Substitutions in a nanobody against a DUF6968 protein

The target is the DUF6968 domain-containing protein of Blastococcus saxobsidens: MTMVQQLGQVVAERRLEAVAADGTRTPVTVLIGAPVPDPAGGGDWFCPHRVDGLGEDSAGGAFGVDSLQALLLSVHALRLGLDQRAEEASVRLEWLGLPDTGLTVPPPFLGLRPRG

The starting nanobody, numbered sequentially along its chain, is: QVQLVESGGGLVQAGDSLRLSCAASGRTFSNYAMGWFRQALGKEREFVAVILWSGGFTYYTDSVKGRFTISRDNAKNTVYLQMNSLKPEDTAVYYCARVDSAVVPDLNEEDTYDYWGQGTQVTVSS

Computed backbone of the complex, before any changes:
Amino acid sequence: MTMVQQLGQVVAERRLEAVAADGTRTPVTVLIGAPVPDPAGGGDWFCPHRVDGLGEDSAGGAFGVDSLQALLLSVHALRLGLDQRAEEASVRLEWLGLPDTGLTVPPPFLGLRPRG
Amino acid sequence: QVQLVESGGGLVQAGDSLRLSCAASGRTFSNYAMGWFRQALGKEREFVAVILWSGGFTYYTDSVKGRFTISRDNAKNTVYLQMNSLKPEDTAVYYCARVDSAVVPDLNEEDTYDYWGQGTQVTVSS
């Protein structure tokens, strides 16, 4: 059986740079995978994401009641993970030369009502 | 409330296979994923593998891809780690862990996992 091993089908990509205090710039790639059904789990869909080049390569994602909610929440999770890893590595993340990853999803788009 | 119990560890030779089990007990309202970490003597605990409750997504650390397989038996509320082609470098205490959050920033991070087992020792002699 072929599972989504690392990410499956990539549906979106962003390339960032990690900028250290000494000015060293290192490429960081973020990938969003296609949401996959997860009807027996805690949510009906899971949208995976991957971060390559910021420390160890890593994965994350989010569960949602439909594929779109999972996708939107996965972008939110990606931003949180990037912020944490950048802080731990003492680097600043830049996109297009700007000191912002551009991955903010405003709160009204994260869900229809608060989760418990 | 949630208890995770690992089993199946032991002493084996390089090249051998070993299957770890992690049985979960207690009430489970929000079981999103379960995974395995390992800690070698004198080293930090590191991520090994993770699987969604339904089995629809798996992710492995690079050093074990192609050799280790994570799987689930939902009827038994148990997660397995099949470890093939074992190397001395795989020697560690292996821990089962569980994710109870719908938003998962980083599956490699220990803080992502809400519940942990006690660990089972795997020793691979050369």
């Amino acid at each position: 059986m072929t599972m989504v091993q690392q990410l499956g089908q990539v549906v979106a990509e962003r390339r960032l740079e990690a900028v250290a205090a000494d000015g060293t710039r290192t490429p960081v790639t973020v990938l969003i995978g296609a949401p996959v059904p997860d009807p027996a789990g805690g949510g009906d869909w899971f949208c995976p994401h991957r971060v390559d080049g910021l420390g160890e390569d890593s994965a994350g994602g989010a569960f949602g009641v439909d594929s779109l909610q999972a996708l939107l929440l996965s972008v939110h999770a990606l931003r949180l993970g990037l912020d944490q890893r950048a802080e731990e590595a003492s680097v600043r993340l830049e996109w297009l030369g700007l000191p912002d990853t551009g991955l903010t999803v405003p709160p009204p788009f994260l869900g229809l009502r608060p989760r418990g | 409330q949630v208890q995770l119990v690992e089993s199946g560890g032991g002493l084996v030779q390089a090249g051998d296979s070993l299957r770890l089990s992690c049985a979960a007990s207690g009430r489970t309202f929000s079981n999103y994923a379960m995974g395995w970490f390992r800690q070698a003597l004198g080293k930090e605990r590191e991520f090994v593998a993770v699987i969604l409750w339904s089995g629809g997504f798996t992710y492995y650390t690079d050093s074990v891809k192609g050799r280790f397989t994570i799987s689930r038996d939902n009827a038994k509320n148990t997660v397995y780690l099949q470890m093939n082609s074992l190397k001395p470098e795989d020697t560690a205490v292996y821990y089962c862990a569980r994710v109870d959050s719908a938003v998962v920033p980083d599956l490699n991070e220990e803080d992502t996992y809400d519940y942990w087992g006690q660990g089972t020792q795997v020793t691979v002699s050369s």

None of these binders has been made or tested; all structures and binding effects are predictions.

Problem: Does the p.Tyr32Phe + p.Tyr59Asn + p.Pro105Gly + p.Asn108Glu mutant hold the target more tightly?

Solution: Seemingly not; its predicted grip loosens greatly, with no reliable placement on the target. Originally, CDR2's Tyr59 and CDR3's Asn108 both hydrogen-bond to the backbone of target Asp57, and Pro105 rests on target Leu80. Glutamate near Asp57 may be repelled, though no substitution is isolated.

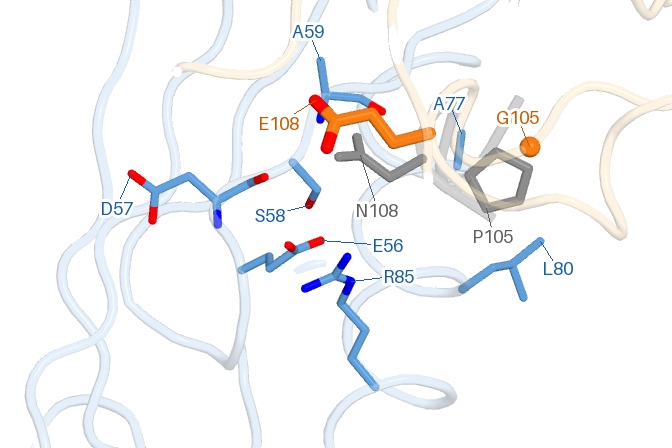
Substitutions p.Pro105Gly + p.Asn108Glu on the earlier pose near target Asp57 and Leu80, with old side chains gray, new ones orange and target residues blue. These views use one predicted model apiece and draw its polar contacts as dashes; only those that persist from model to model count as bonds in the text.

Problem: Does p.Gly55Met + p.Thr58Trp + p.Ser101Phe + p.Asn108Gln weaken or strengthen the grip?

Solution: It weakens it sharply in the prediction, leaving no trustworthy pose. The binder's Gly55, Thr58 and Ser101 make little or no contact, so their bulky replacements may not fit. The longer glutamine may also misplace the amide that bonds to the backbone of target Asp57 and Ala59.

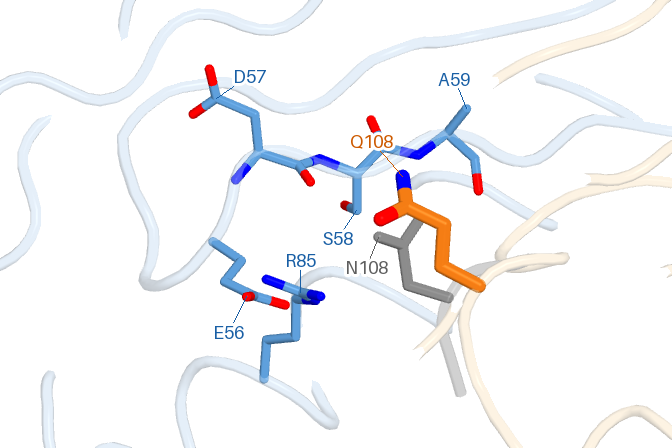
Substitution p.Asn108Gln on the earlier pose, near target Asp57 and Ala59.

Problem: Would dropping p.Tyr32Asp + p.Leu52Arg + p.Ser54Ala mean missing a better binder?

Solution: No, predicted binding declines steeply, and the docking is uncertain. The binder's Tyr32 and Leu52 both lie against target Phe63, an oily surface that two new charges may suit poorly. Alanine also lacks the hydroxyl that Ser54 offers target Asp38.

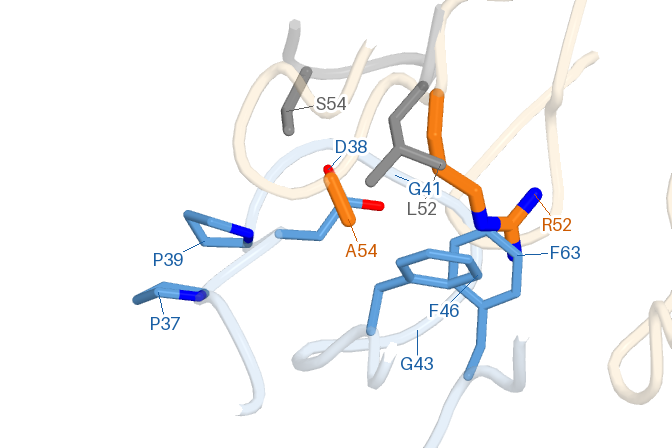
Substitutions p.Leu52Arg + p.Ser54Ala on the earlier pose, near target Asp38, Phe46 and Phe63.

Problem: Does p.Tyr32Val + p.Thr58Met + p.Pro105Asn + p.Asp106Ala disrupt association?

Solution: Yes, modelled association is badly disrupted, and no convincing complex emerges. The mutant removes Pro105's ring from beside target Leu80 and the charge that pairs Asp106 with target Arg85. A floppier CDR3 is one possible cause.

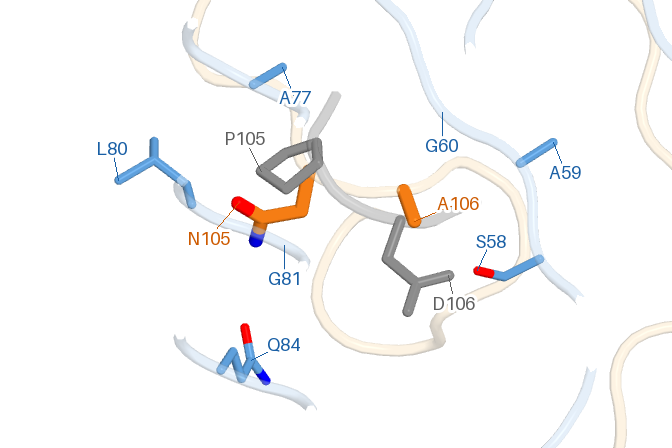
Substitutions p.Pro105Asn + p.Asp106Ala on the earlier pose, near target Ala59 and Leu80.

Problem: Is p.Phe57Tyr + p.Tyr59Gly + p.Leu107Asn harmful or helpful to the complex?

Solution: Very harmful, by prediction, with no dependable pose. In the starting binder, Phe57 meets target Phe46 and Pro48, while Tyr59 and Leu107 both cover target Ala59. Deleting a ring and making the leucine polar probably strips away that cover.

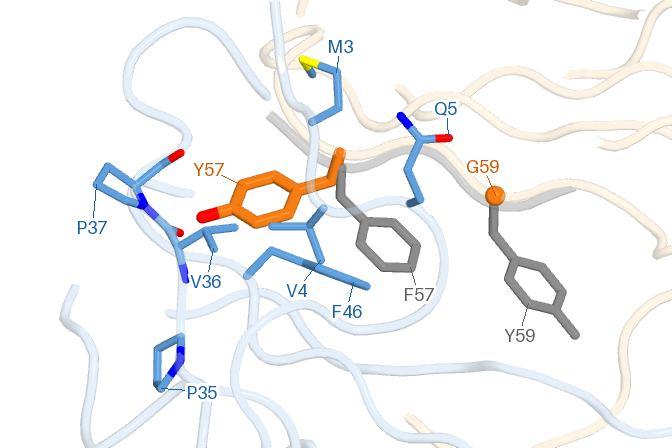
Substitutions p.Phe57Tyr + p.Tyr59Gly on the earlier pose, near target Val36 and Phe46.

Problem: Is p.Tyr59Gln + p.Leu107Met a good or bad idea for binding?

Solution: A bad idea; expected binding drops far, and the placement is unclear. The original side chains lie along the target strand from Ser58 to Gly60. Their flexible replacements may fit it less snugly.

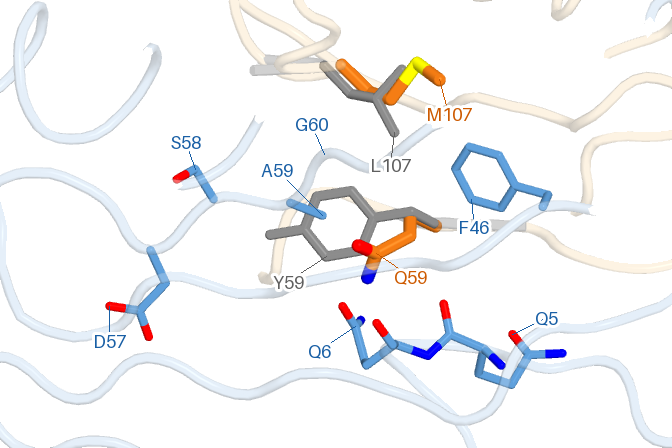
Substitutions p.Tyr59Gln + p.Leu107Met on the earlier pose, near target Ser58, Ala59 and Gly60.

Problem: Does the p.Tyr32Gly + p.Pro105Tyr + p.Asp106Tyr + p.Leu107Phe mutant hold on more tightly?

Solution: Seemingly not; the computed grip is far looser and the pose unreliable. Glycine gives up the ring that touches target Phe63. Three consecutive aromatics may also crowd the CDR3 stretch that backbone-bonds to target His49 and Ala59, though any one might fit alone.

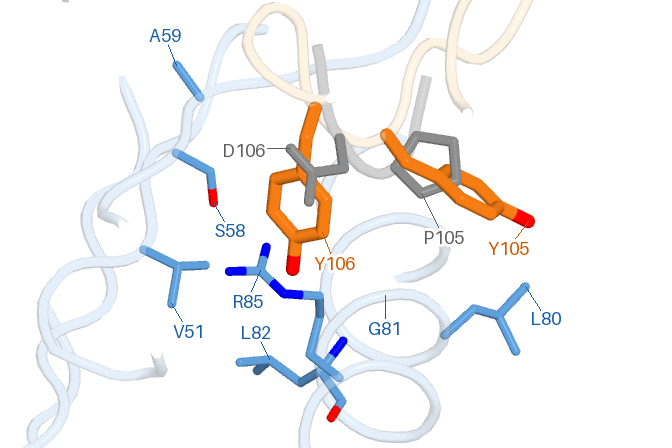
Substitutions p.Pro105Tyr + p.Asp106Tyr near target Ala59, Leu80 and Arg85.

Problem: Does p.Phe57His + p.Tyr59His weaken or strengthen the grip?

Solution: It is predicted to weaken it greatly, with no credible arrangement, so the starting nanobody remains the best design so far. Histidine is smaller and more polar than either original ring. It may cover target Phe46 and Pro48 poorly, or fall short of Tyr59's hydrogen bond to target Asp57.

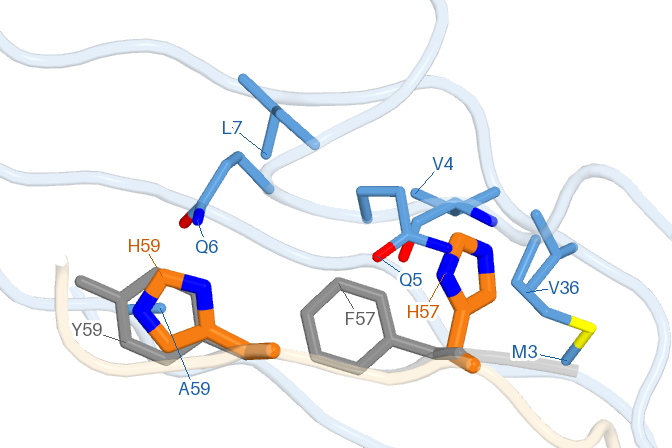
Substitutions p.Phe57His + p.Tyr59His on the earlier pose, near target Gln6, Leu7 and Ala59.

Problem: Would dropping p.Tyr32Lys + p.Asp106Asn mean missing a better binder?

Solution: Yes, it is predicted to bind better and becomes the best design so far. In CDR1, Lys32 keeps tyrosine's contact with target Phe63 but loses target Gly42, and its charge may suit nearby target Asp44. Asn106 gives up the salt bridge and only brushes target Arg85. That bridge appears dispensable, although these contacts do not explain the gain.

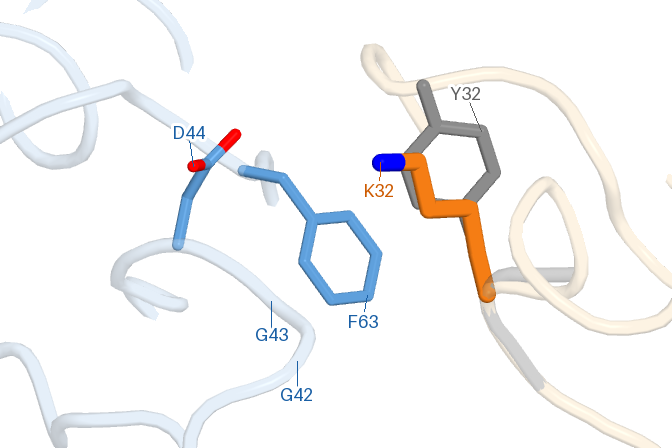
Substitution p.Tyr32Lys near target Gly42, Asp44 and Phe63.

Problem: Does p.Ala102Val + p.Val103Thr disrupt association?

Solution: Yes, modelled association falls below that of the best design so far. Val102 keeps the backbone bond to target Phe63 and adds packing there, while Thr103 still touches target Ala77. The contacts show no clear loss, but a hydroxyl may be unwelcome against this nonpolar part of the helix.

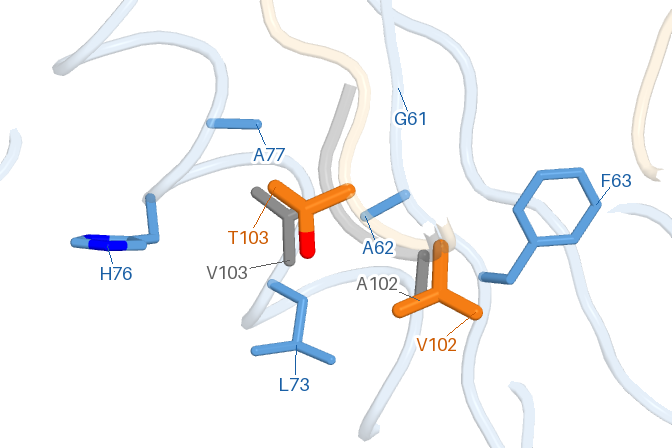
Substitutions p.Ala102Val + p.Val103Thr near target Phe63, Leu73 and Ala77.

Problem: Is p.Leu52Met + p.Trp53Arg + p.Ser54Thr + p.Ala102Pro harmful or helpful?

Solution: Helpful, the prediction says, and all four carry forward. Trp53 has no stable contact in the preceding design, whereas Arg53 forms a salt bridge with target Asp38 and touches target Ala40. Thr54 adds a hydrogen bond to that aspartate and reaches target Phe46. Met52 still lies on target Phe46 and Phe63, and Pro102 keeps the backbone bond to the latter, perhaps while stiffening CDR3. The credit cannot be divided.

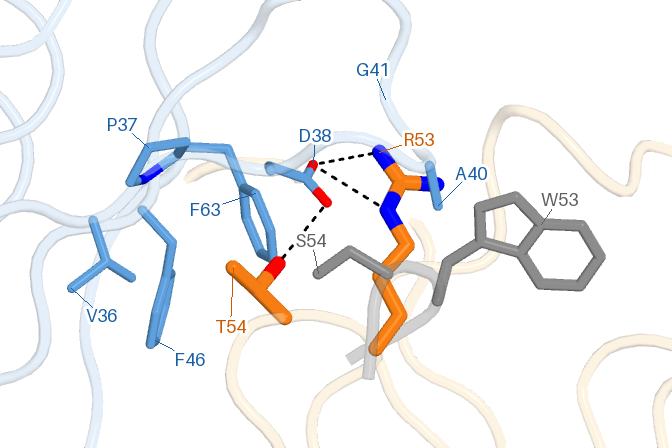
Substitutions p.Trp53Arg + p.Ser54Thr near target Asp38, Ala40 and Phe46.

Problem: Is p.Thr54Ser + p.Gly56Ser + p.Leu107Phe a good or bad idea?

Solution: A good idea; predicted affinity rises, making this the best design so far. The restored Ser54 bonds to target Asp38 through both backbone and side chain, and Ser56 adds a hydrogen bond where glycine had no lasting contact. Phe107 keeps the backbone bond to target Ala59 and now reaches target Phe46. Together these seem to outweigh the loss of Arg53's salt bridge.

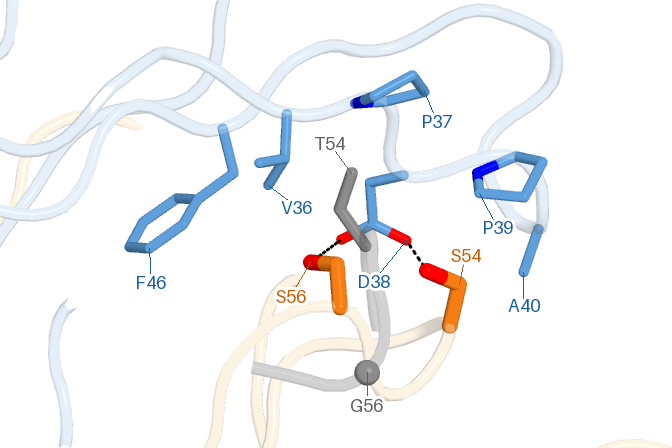
Substitutions p.Thr54Ser + p.Gly56Ser near target Asp38 and Phe46, with the old binder laid onto the new pose.

Problem: Does the p.Arg53Pro + p.Phe57Leu + p.Val104Thr mutant hold on more tightly?

Solution: Seemingly not; its modelled grip is much looser. Leu57 retains target Phe46 and Pro48 and gains Val36, but loses the target's Gln6, Leu7 and Ala59. Pro53 touches more of the target than arginine does, and Thr104 keeps the backbone bond to target Gly61. However, the binder's Lys32 leaves target Phe63 and Tyr59 loses its bond to target Asp57, suggesting a poorer overall fit.

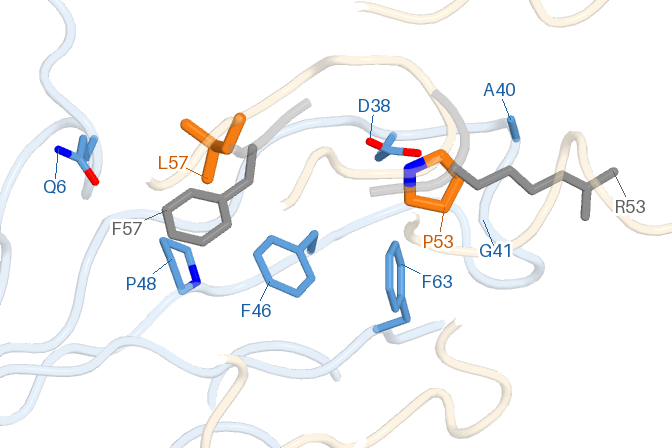
Substitutions p.Arg53Pro + p.Phe57Leu near target Gln6, Ala40, Phe46 and Pro48.

Problem: Does p.Ser54Arg + p.Ser56Pro weaken or strengthen the grip?

Solution: It weakens the predicted grip. Arg54 makes a salt bridge with target Asp38, but both serines' hydrogen bonds disappear, and Pro56 finds no steady partner. A charge pair apparently cannot replace those close polar contacts, though proline may also distort the loop.

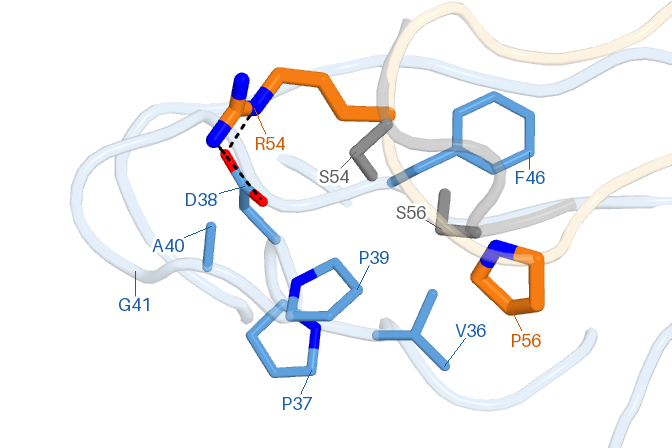
Substitutions p.Ser54Arg + p.Ser56Pro near target Asp38 and Ala40.

Problem: Would dropping p.Ser56Pro + p.Tyr59Leu + p.Pro102Val + p.Pro105Ala mean missing a better binder?

Solution: No, computed binding declines and the pose shifts. Val102 and Ala105 keep their backbone bonds, but Leu59 loses tyrosine's hydrogen bonds to target Asp57 and Ser58. Pro56 only grazes target Val36, and the unchanged Ser54 loses its bonds to target Asp38. Both polar anchors are weakened, which plausibly explains the decline.

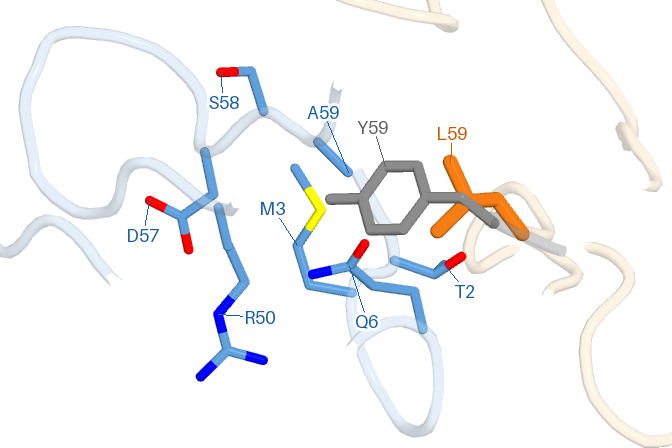
Substitution p.Tyr59Leu near target Met3, Gln6, Asp57 and Ser58.

The best design overall carries p.Tyr32Lys + p.Leu52Met + p.Trp53Arg + p.Gly56Ser + p.Ala102Pro + p.Asp106Asn + p.Leu107Phe. It is predicted to bind far better than the start, with a confidently modelled interface: QVQLVESGGGLVQAGDSLRLSCAASGRTFSNKAMGWFRQALGKEREFVAVIMRSGSFTYYTDSVKGRFTISRDNAKNTVYLQMNSLKPEDTAVYYCARVDSPVVPNFNEEDTYDYWGQGTQVTVSS

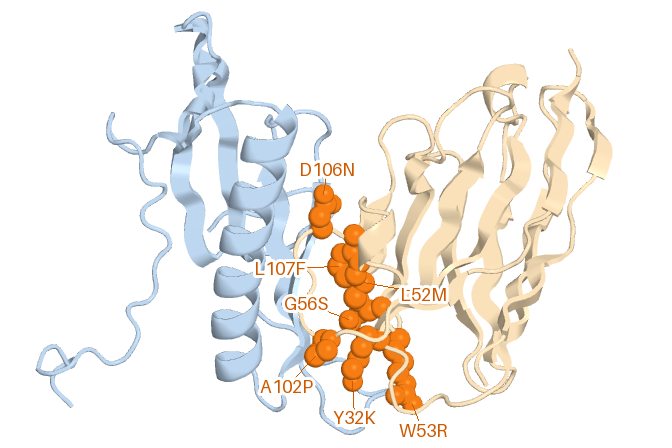
The final complex, with the target pale blue, the binder pale orange and side chains that differ from the start as orange spheres.

The predictions favor a CDR3 whose backbone pairs with the target's Phe63, Gly61, His49 and Ala59, through binder positions 102, 104, 105 and 107. They favor hydrophobic Met52, Phe57 and Phe107 around target Phe46, and Val103 against target Leu73 and Ala77. On the polar side, they prefer small hydroxyls at binder positions 54 and 56 for target Asp38, and Tyr59 and Asn108 for the backbone of target Asp57. The binder's Lys32 both rests on target Phe63 and, in the final model, forms a salt bridge with target Asp44.

The same predictions argue against replacing the binder's Phe57, Tyr59, Pro105 or Asn108, putting proline at 56, or trading the serines' hydrogen bonds for a salt bridge. Every mutant that does so fares worse, although each carries several substitutions, so no single position is proven essential.